Researcher: What is the target?

Modeller: It is a VapC family toxin from a type II toxin-antitoxin system of Methylococcaceae, possibly just one domain. The site is a largely helical surface, nonpolar in the middle with polar edges.

Researcher: The target sequence is: MKFVVVDASVAVKWLLPQQPEEADVDKALQLLQAVSRQDVRLLQPPHFLAELMGVVVRLAPDHAARLFTAVQHLEISVVDSAAVYQTAMRLSRELKHHLFDTLYHAAALETSDVVLITADAAYYRKAVDIGKIVLLQDYLAT

The starting minibinder, with 87 residues, is: MKRKKTAEEAHQDKFPELVALKLINQMLNTDADDSLIREFRKKADYMVEVLRDVGIPALNEPVDELDKARTVKEIKKALRKLKKLMQ

Backbone model:
């Protein structure tokens, strides 16, 4: 059983319609299929559900209740240790980046054999040398 | 008159369908007896709702079997049929 962290940039591709030409949509679907097969489980910081559903309420309000029920069945493990918050705060200062985004990376950094999968290229460019981060387009679900 | 789903509705049905498949795999991999029937029934009720809404006729019989199941053994029997068909 493998754990990964995803941020909202990845998870929104599961819940909301995407433009047909976006290659990341196929990769997001492959990751969700791996979750479905139980090859991968989601490990998330505590704000993940709130951030994700905030986007859904804004962009697809008529579907929000149904999508929320589905997300609750994903079997998400939550990590909220002091070490995750301390690492997230350090990353936020060093990278000059929003804490809610660095919390995802900190969850991966503080957990053995876990990576953050992100579609946020701007964050990835800032953080690639820190490690434990993979662009969704480069993720291999094998 | 039957309503056709928009492309947006069809996309948003795919996520709950894949979550239902995840629950099928999770429940089949759980060593359980009827002490867990309440939790199994909650997940099964969700799956029945989702899979009926998707509207794949080949699933109708095992979805009805799942809806009627009252023991963990009966639930798992219906889930094995669903997993085989949904691959």
């Amino acid at each position: 059983m493998k754990f990964v962290v995803v941020d909202a940039s990845v998870a929104v591709k599961w819940l909301l319609p995407q433009q047909p030409e976006e290659a990341d949509v196929d990769k997001a679907l492959q990751l969700l299929q791996a979750v479905s097969r139980q090859d991968v489980r989601l490990l998330q910081p505590p704000h993940f559900l709130a951030e994700l559903m905030g986007v859904v309420v804004r962009l697809a309000p008529d579907h929000a209740a149904r999508l929320f029920t589905a997300v609750q069945h994903l079997e998400i493990s939550v990590v909220d240790s002091a070490a995750v918050y301390q690492t997230a705060m350090r990353l936020s200062r060093e990278l000059k980046h929003h804490l809610f985004d660095t919390l995802y990376h900190a969850a991966a950094l503080e957990t053995s054999d876990v990576v953050l999968i992100t579609a946020d290229a701007a964050y990835y460019r800032k953080a690639v040398d820190i490690g434990k981060i993979v662009l969704l387009q480069d993720y291999l679900a094998t | 008159m039957k309503r056709k789903k928009t492309a947006e509705e069809a996309h948003q049905d795919k996520f709950p369908e894949l979550v239902a498949l995840k629950l099928i795999n999770q429940m089949l991999n759980t060593d359980a007896d009827d002490s867990l029937i309440r939790e199994f029934r909650k997940k099964a009720d969700y799956m029945v709702e989702v899979l009926r809404d998707v509207g794949i006729p080949a699933l109708n019989e095992p979805v009805d079997e799942l809806d009627k199941a009252r023991t963990v053994k009966e639930i798992k029997k219906a889930l094995r049929k669903l997993k085989k068909l949904m691959q």

Modeller: Its first helix makes most of the contacts. All structures and binding effects here are a model's presumably reasonable guesses, not measurements.

Researcher: What does the mutation L18N do? The binder's L18 rests against target L32 and Q33, and its backbone hydrogen-bonds to S36.

Modeller: Computed binding drops sharply. Asparagine keeps only L32, and is probably too short and polar to cover this patch.

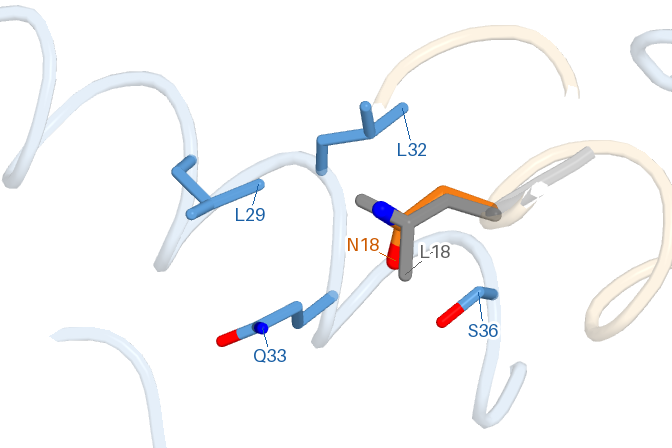
L18N beside target L29, L32, Q33 and S36, with the old side chain gray, the new one orange and target residues blue. Only one of the repeated predictions is pictured each time, with dashes for its possible hydrogen bonds; a bond that most other predictions lack is treated as absent in the text.

Researcher: And L18K, replacing the same leucine?

Modeller: Again computed binding goes far down. No reliable pose emerges, so I can only infer that a charge sits poorly beside target L32.

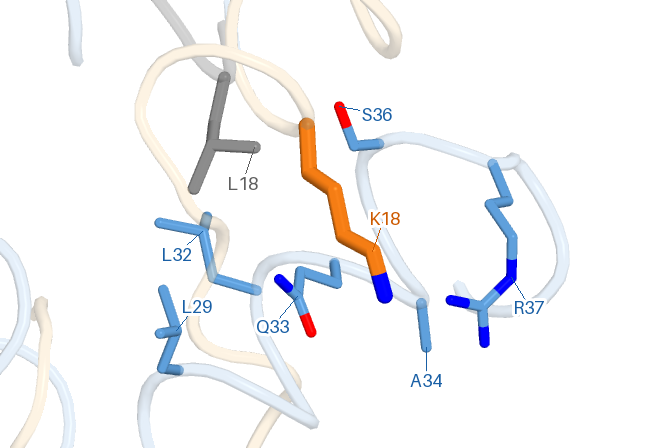
L18K overlaid on the baseline pose, near target L32, Q33 and S36.

Researcher: The binder's F15 sits among target W14, L15, L32, A70, V71 and L74. What about F15I?

Modeller: It brings a large fall in computed binding. Isoleucine reaches only W14 and L32, which suggests that a smaller, branched side chain cannot fill this hydrophobic pocket.

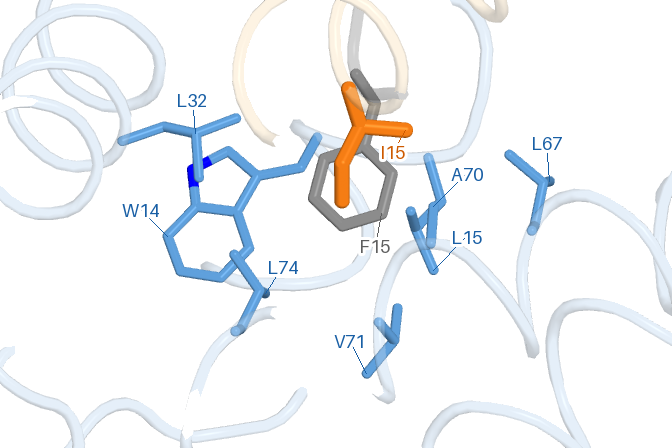
F15I among target W14, L15, L32, A70, V71 and L74.

Researcher: How does N25L fare? The binder's asparagine hydrogen-bonds to the target's S36 backbone and touches Q38.

Modeller: Computed binding plunges, and the binder's placement becomes uncertain. Leucine's side chain cannot make that hydrogen bond, which may be the reason.

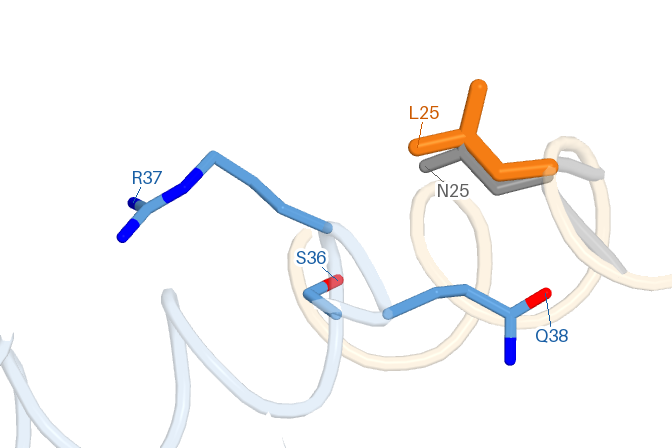
N25L superimposed on the baseline pose, by target S36, R37 and Q38.

Researcher: What if L18, next to target L32 and Q33, is mutated with L18V?

Modeller: Computed binding goes down steeply, so the starting design remains the baseline. Valine touches only L32. Being nonpolar is apparently insufficient without leucine's reach.

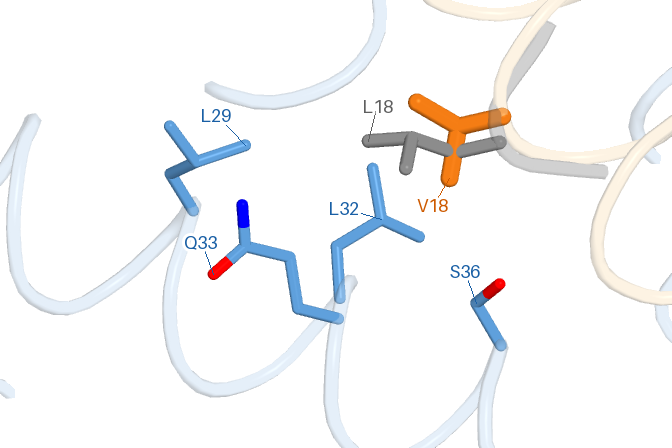
L18V near target L29, L32, Q33 and S36.

Researcher: What about K22Y? The binder's lysine touches target S36 and L74, hydrogen-bonds to the H73 backbone and forms a salt bridge with E75.

Modeller: Computed binding goes up, and this design becomes the baseline. Tyrosine lies against V35, S36, Q38 and L74 and hydrogen-bonds to the L74 backbone. That broader fit seems to outweigh the lost salt bridge.

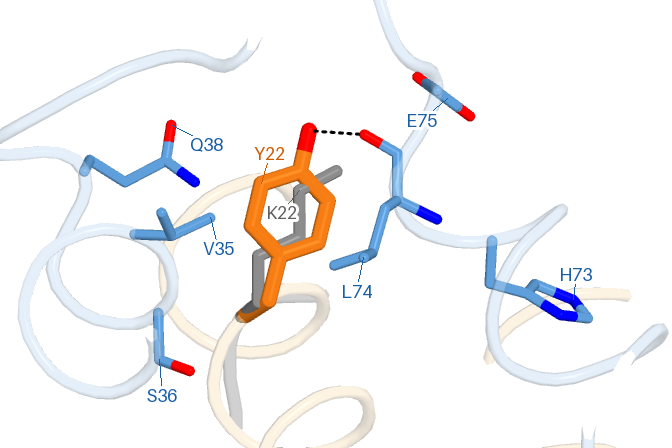
K22Y with target V35, S36, Q38, H73, L74 and E75.

Researcher: The binder's P16 only grazes target R66 and A70. What does P16Y do?

Modeller: It raises computed binding and joins K22Y in the baseline. The ring settles against R66, L67 and A70, probably burying more surface. Removing proline may also steady the helix.

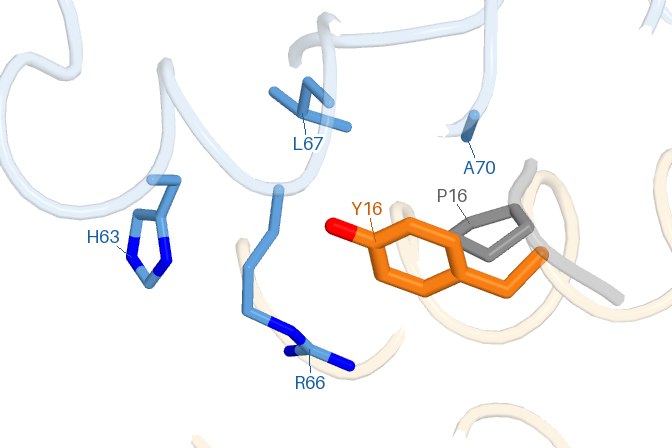
P16Y beside target H63, R66, L67 and A70.

Researcher: On this baseline, L18 still touches target L32 and Q33. How does L18F compare?

Modeller: Computed binding holds about level, so leucine stays. Phenylalanine keeps both contacts and adds S36. There seems to be room for a ring, but little reward.

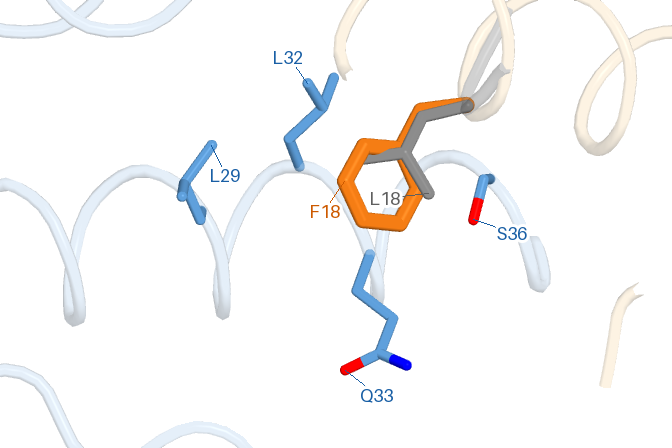
L18F with target L29, L32, Q33 and S36.

Researcher: And L23P, where the binder's leucine leans on target H73?

Modeller: Down goes computed binding, by a wide margin. Proline makes no lasting target contact, and the binder's F15 loses target V71. Proline lacks the backbone NH that a helix needs, so it likely distorts the binding helix.

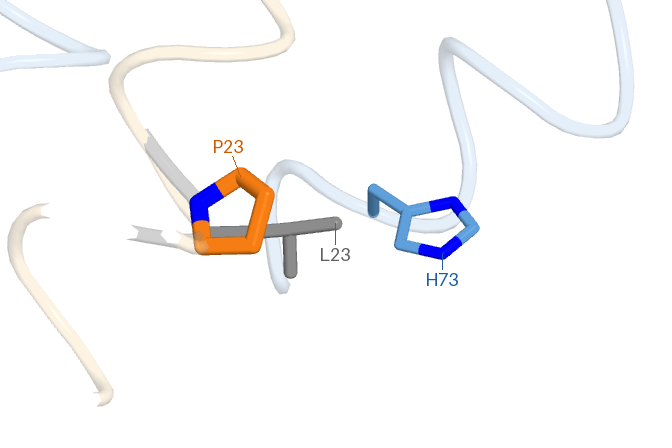
L23P near target H73.

Researcher: The binder's E8 touches target P17 and H63. What happens with E8Q?

Modeller: Computed binding is essentially unchanged. Glutamine keeps only P17, so neither the charge nor the H63 contact looks important here.

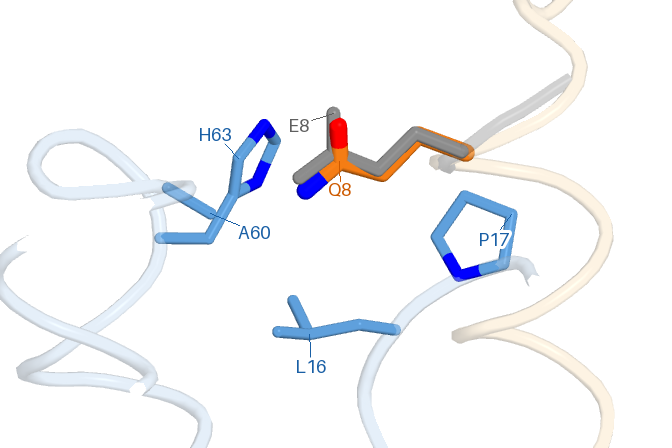
E8Q near target L16, P17, A60 and H63.

Researcher: What about L18Y, at the leucine facing target L32 and Q33?

Modeller: There is no real change in computed binding. Like phenylalanine, tyrosine keeps both and adds S36. Its ring presumably supplies the nonpolar cover, with the hydroxyl tolerated.

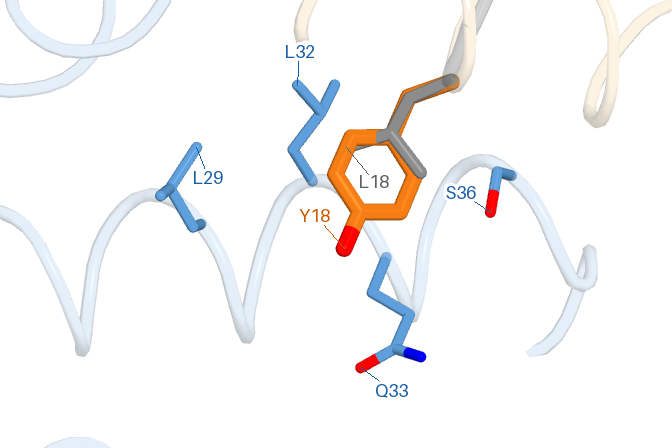
L18Y beside target L29, L32, Q33 and S36.

Researcher: And E8M, replacing the glutamate by target P17 and H63?

Modeller: Computed binding stays about the same, so E8 remains. Methionine adds target L16 and A60, while the binder's E9 loses H63. Extra contacts at this edge appear to bring little.

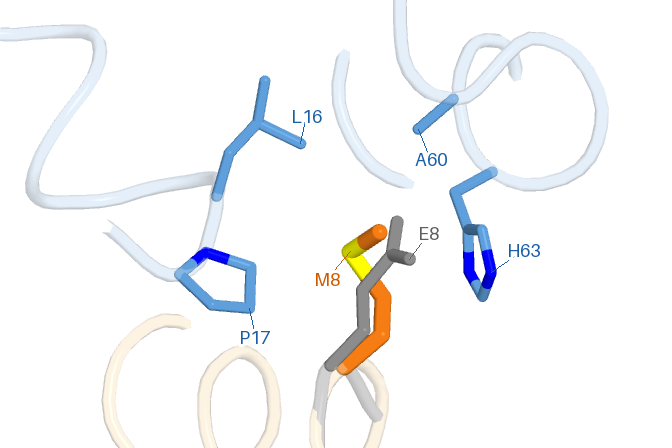
E8M among target L16, P17, A60 and H63.

Researcher: The binder's Y22 touches target V35, S36, Q38, H73 and L74, and hydrogen-bonds to the L74 backbone. What does Y22M do?

Modeller: Computed binding goes down, and tyrosine is kept. Methionine holds V35, S36 and L74 but loses Q38, H73 and the hydrogen bond. The ring and its hydroxyl probably both help.

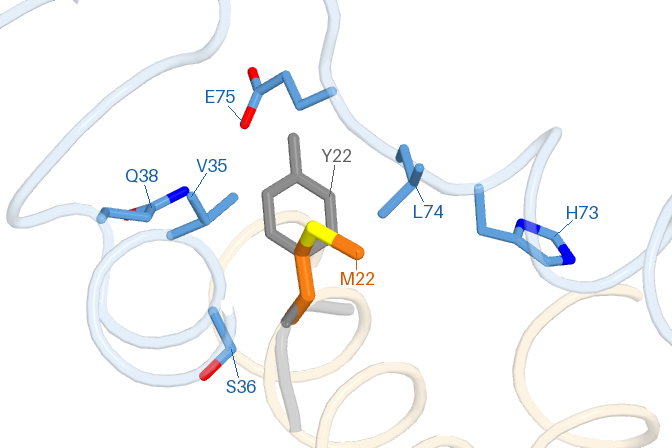
Y22M with target V35, S36, Q38, H73, L74 and E75.

Researcher: How about K14H? The binder's lysine just brushes target L29 and Q33.

Modeller: It leaves computed binding much as it is, and is not kept. Histidine rests on L29, but the position seems too peripheral for that to matter.

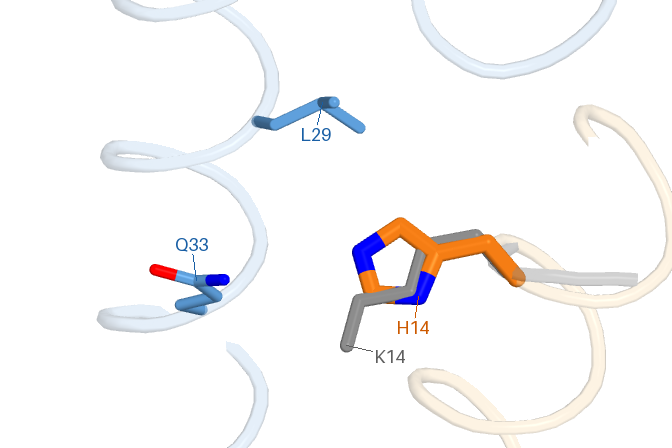
K14H near target L29 and Q33.

Researcher: The binder's H11 hydrogen-bonds to the target backbone at K13 and L16, and touches L16 and P17. What about H11F?

Modeller: Computed binding barely moves, so histidine stays. Phenylalanine gives up the hydrogen bonds and lies against target L15, L16 and P17. Nonpolar contact may offset the loss.

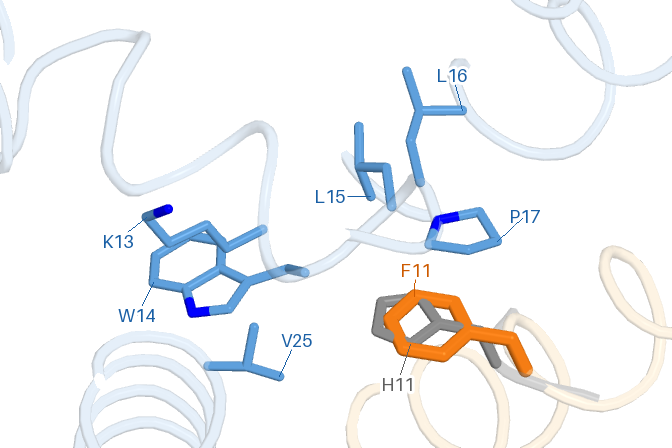
H11F beside target K13, W14, L15, L16 and P17.

Researcher: And F15N? On this baseline, the binder's phenylalanine meets target W14, L15, L32, L67, A70, V71 and L74.

Modeller: Computed binding falls a long way. Asparagine makes only a hydrogen bond to the W14 backbone. As with isoleucine, the pocket is probably left underfilled, and a polar bond does not compensate.

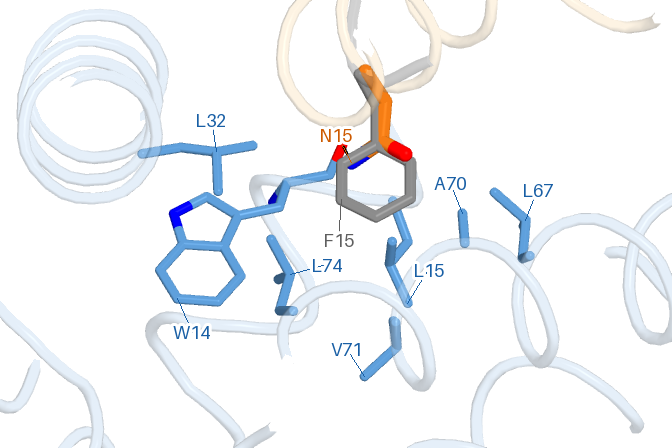
F15N among target W14, L15, L32, L67, A70, V71 and L74.

Researcher: Which design is best overall?

Modeller: The one carrying K22Y and P16Y. Its computed binding is far above the start's, and its interface is predicted with confidence.

Its sequence is: MKRKKTAEEAHQDKFYELVALYLINQMLNTDADDSLIREFRKKADYMVEVLRDVGIPALNEPVDELDKARTVKEIKKALRKLKKLMQ

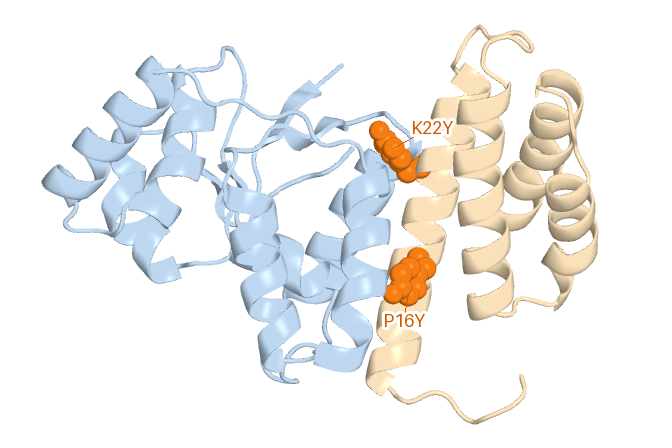
The final complex, with the target pale blue, the binder pale orange and the side chains that differ from the start as orange spheres.

Researcher: So what does this target want from a binder?

Modeller: The predictions favor an unbroken helix with large side chains across the nonpolar patch. On the binder, that means phenylalanine at 15, filling the pocket around target W14, L32 and V71, and leucine or an aromatic ring at 18, against L32 and Q33. They favor tyrosine at 16, beside target R66, L67 and A70, tyrosine at 22, reaching the L74 backbone, and asparagine at 25, bonding to the S36 backbone. Binder positions 8, 11 and 14 tolerate the substitutions tried without gain.

The predictions argue against smaller side chains at 15, short or charged ones at 18, methionine at 22, proline at 23 and leucine at 25.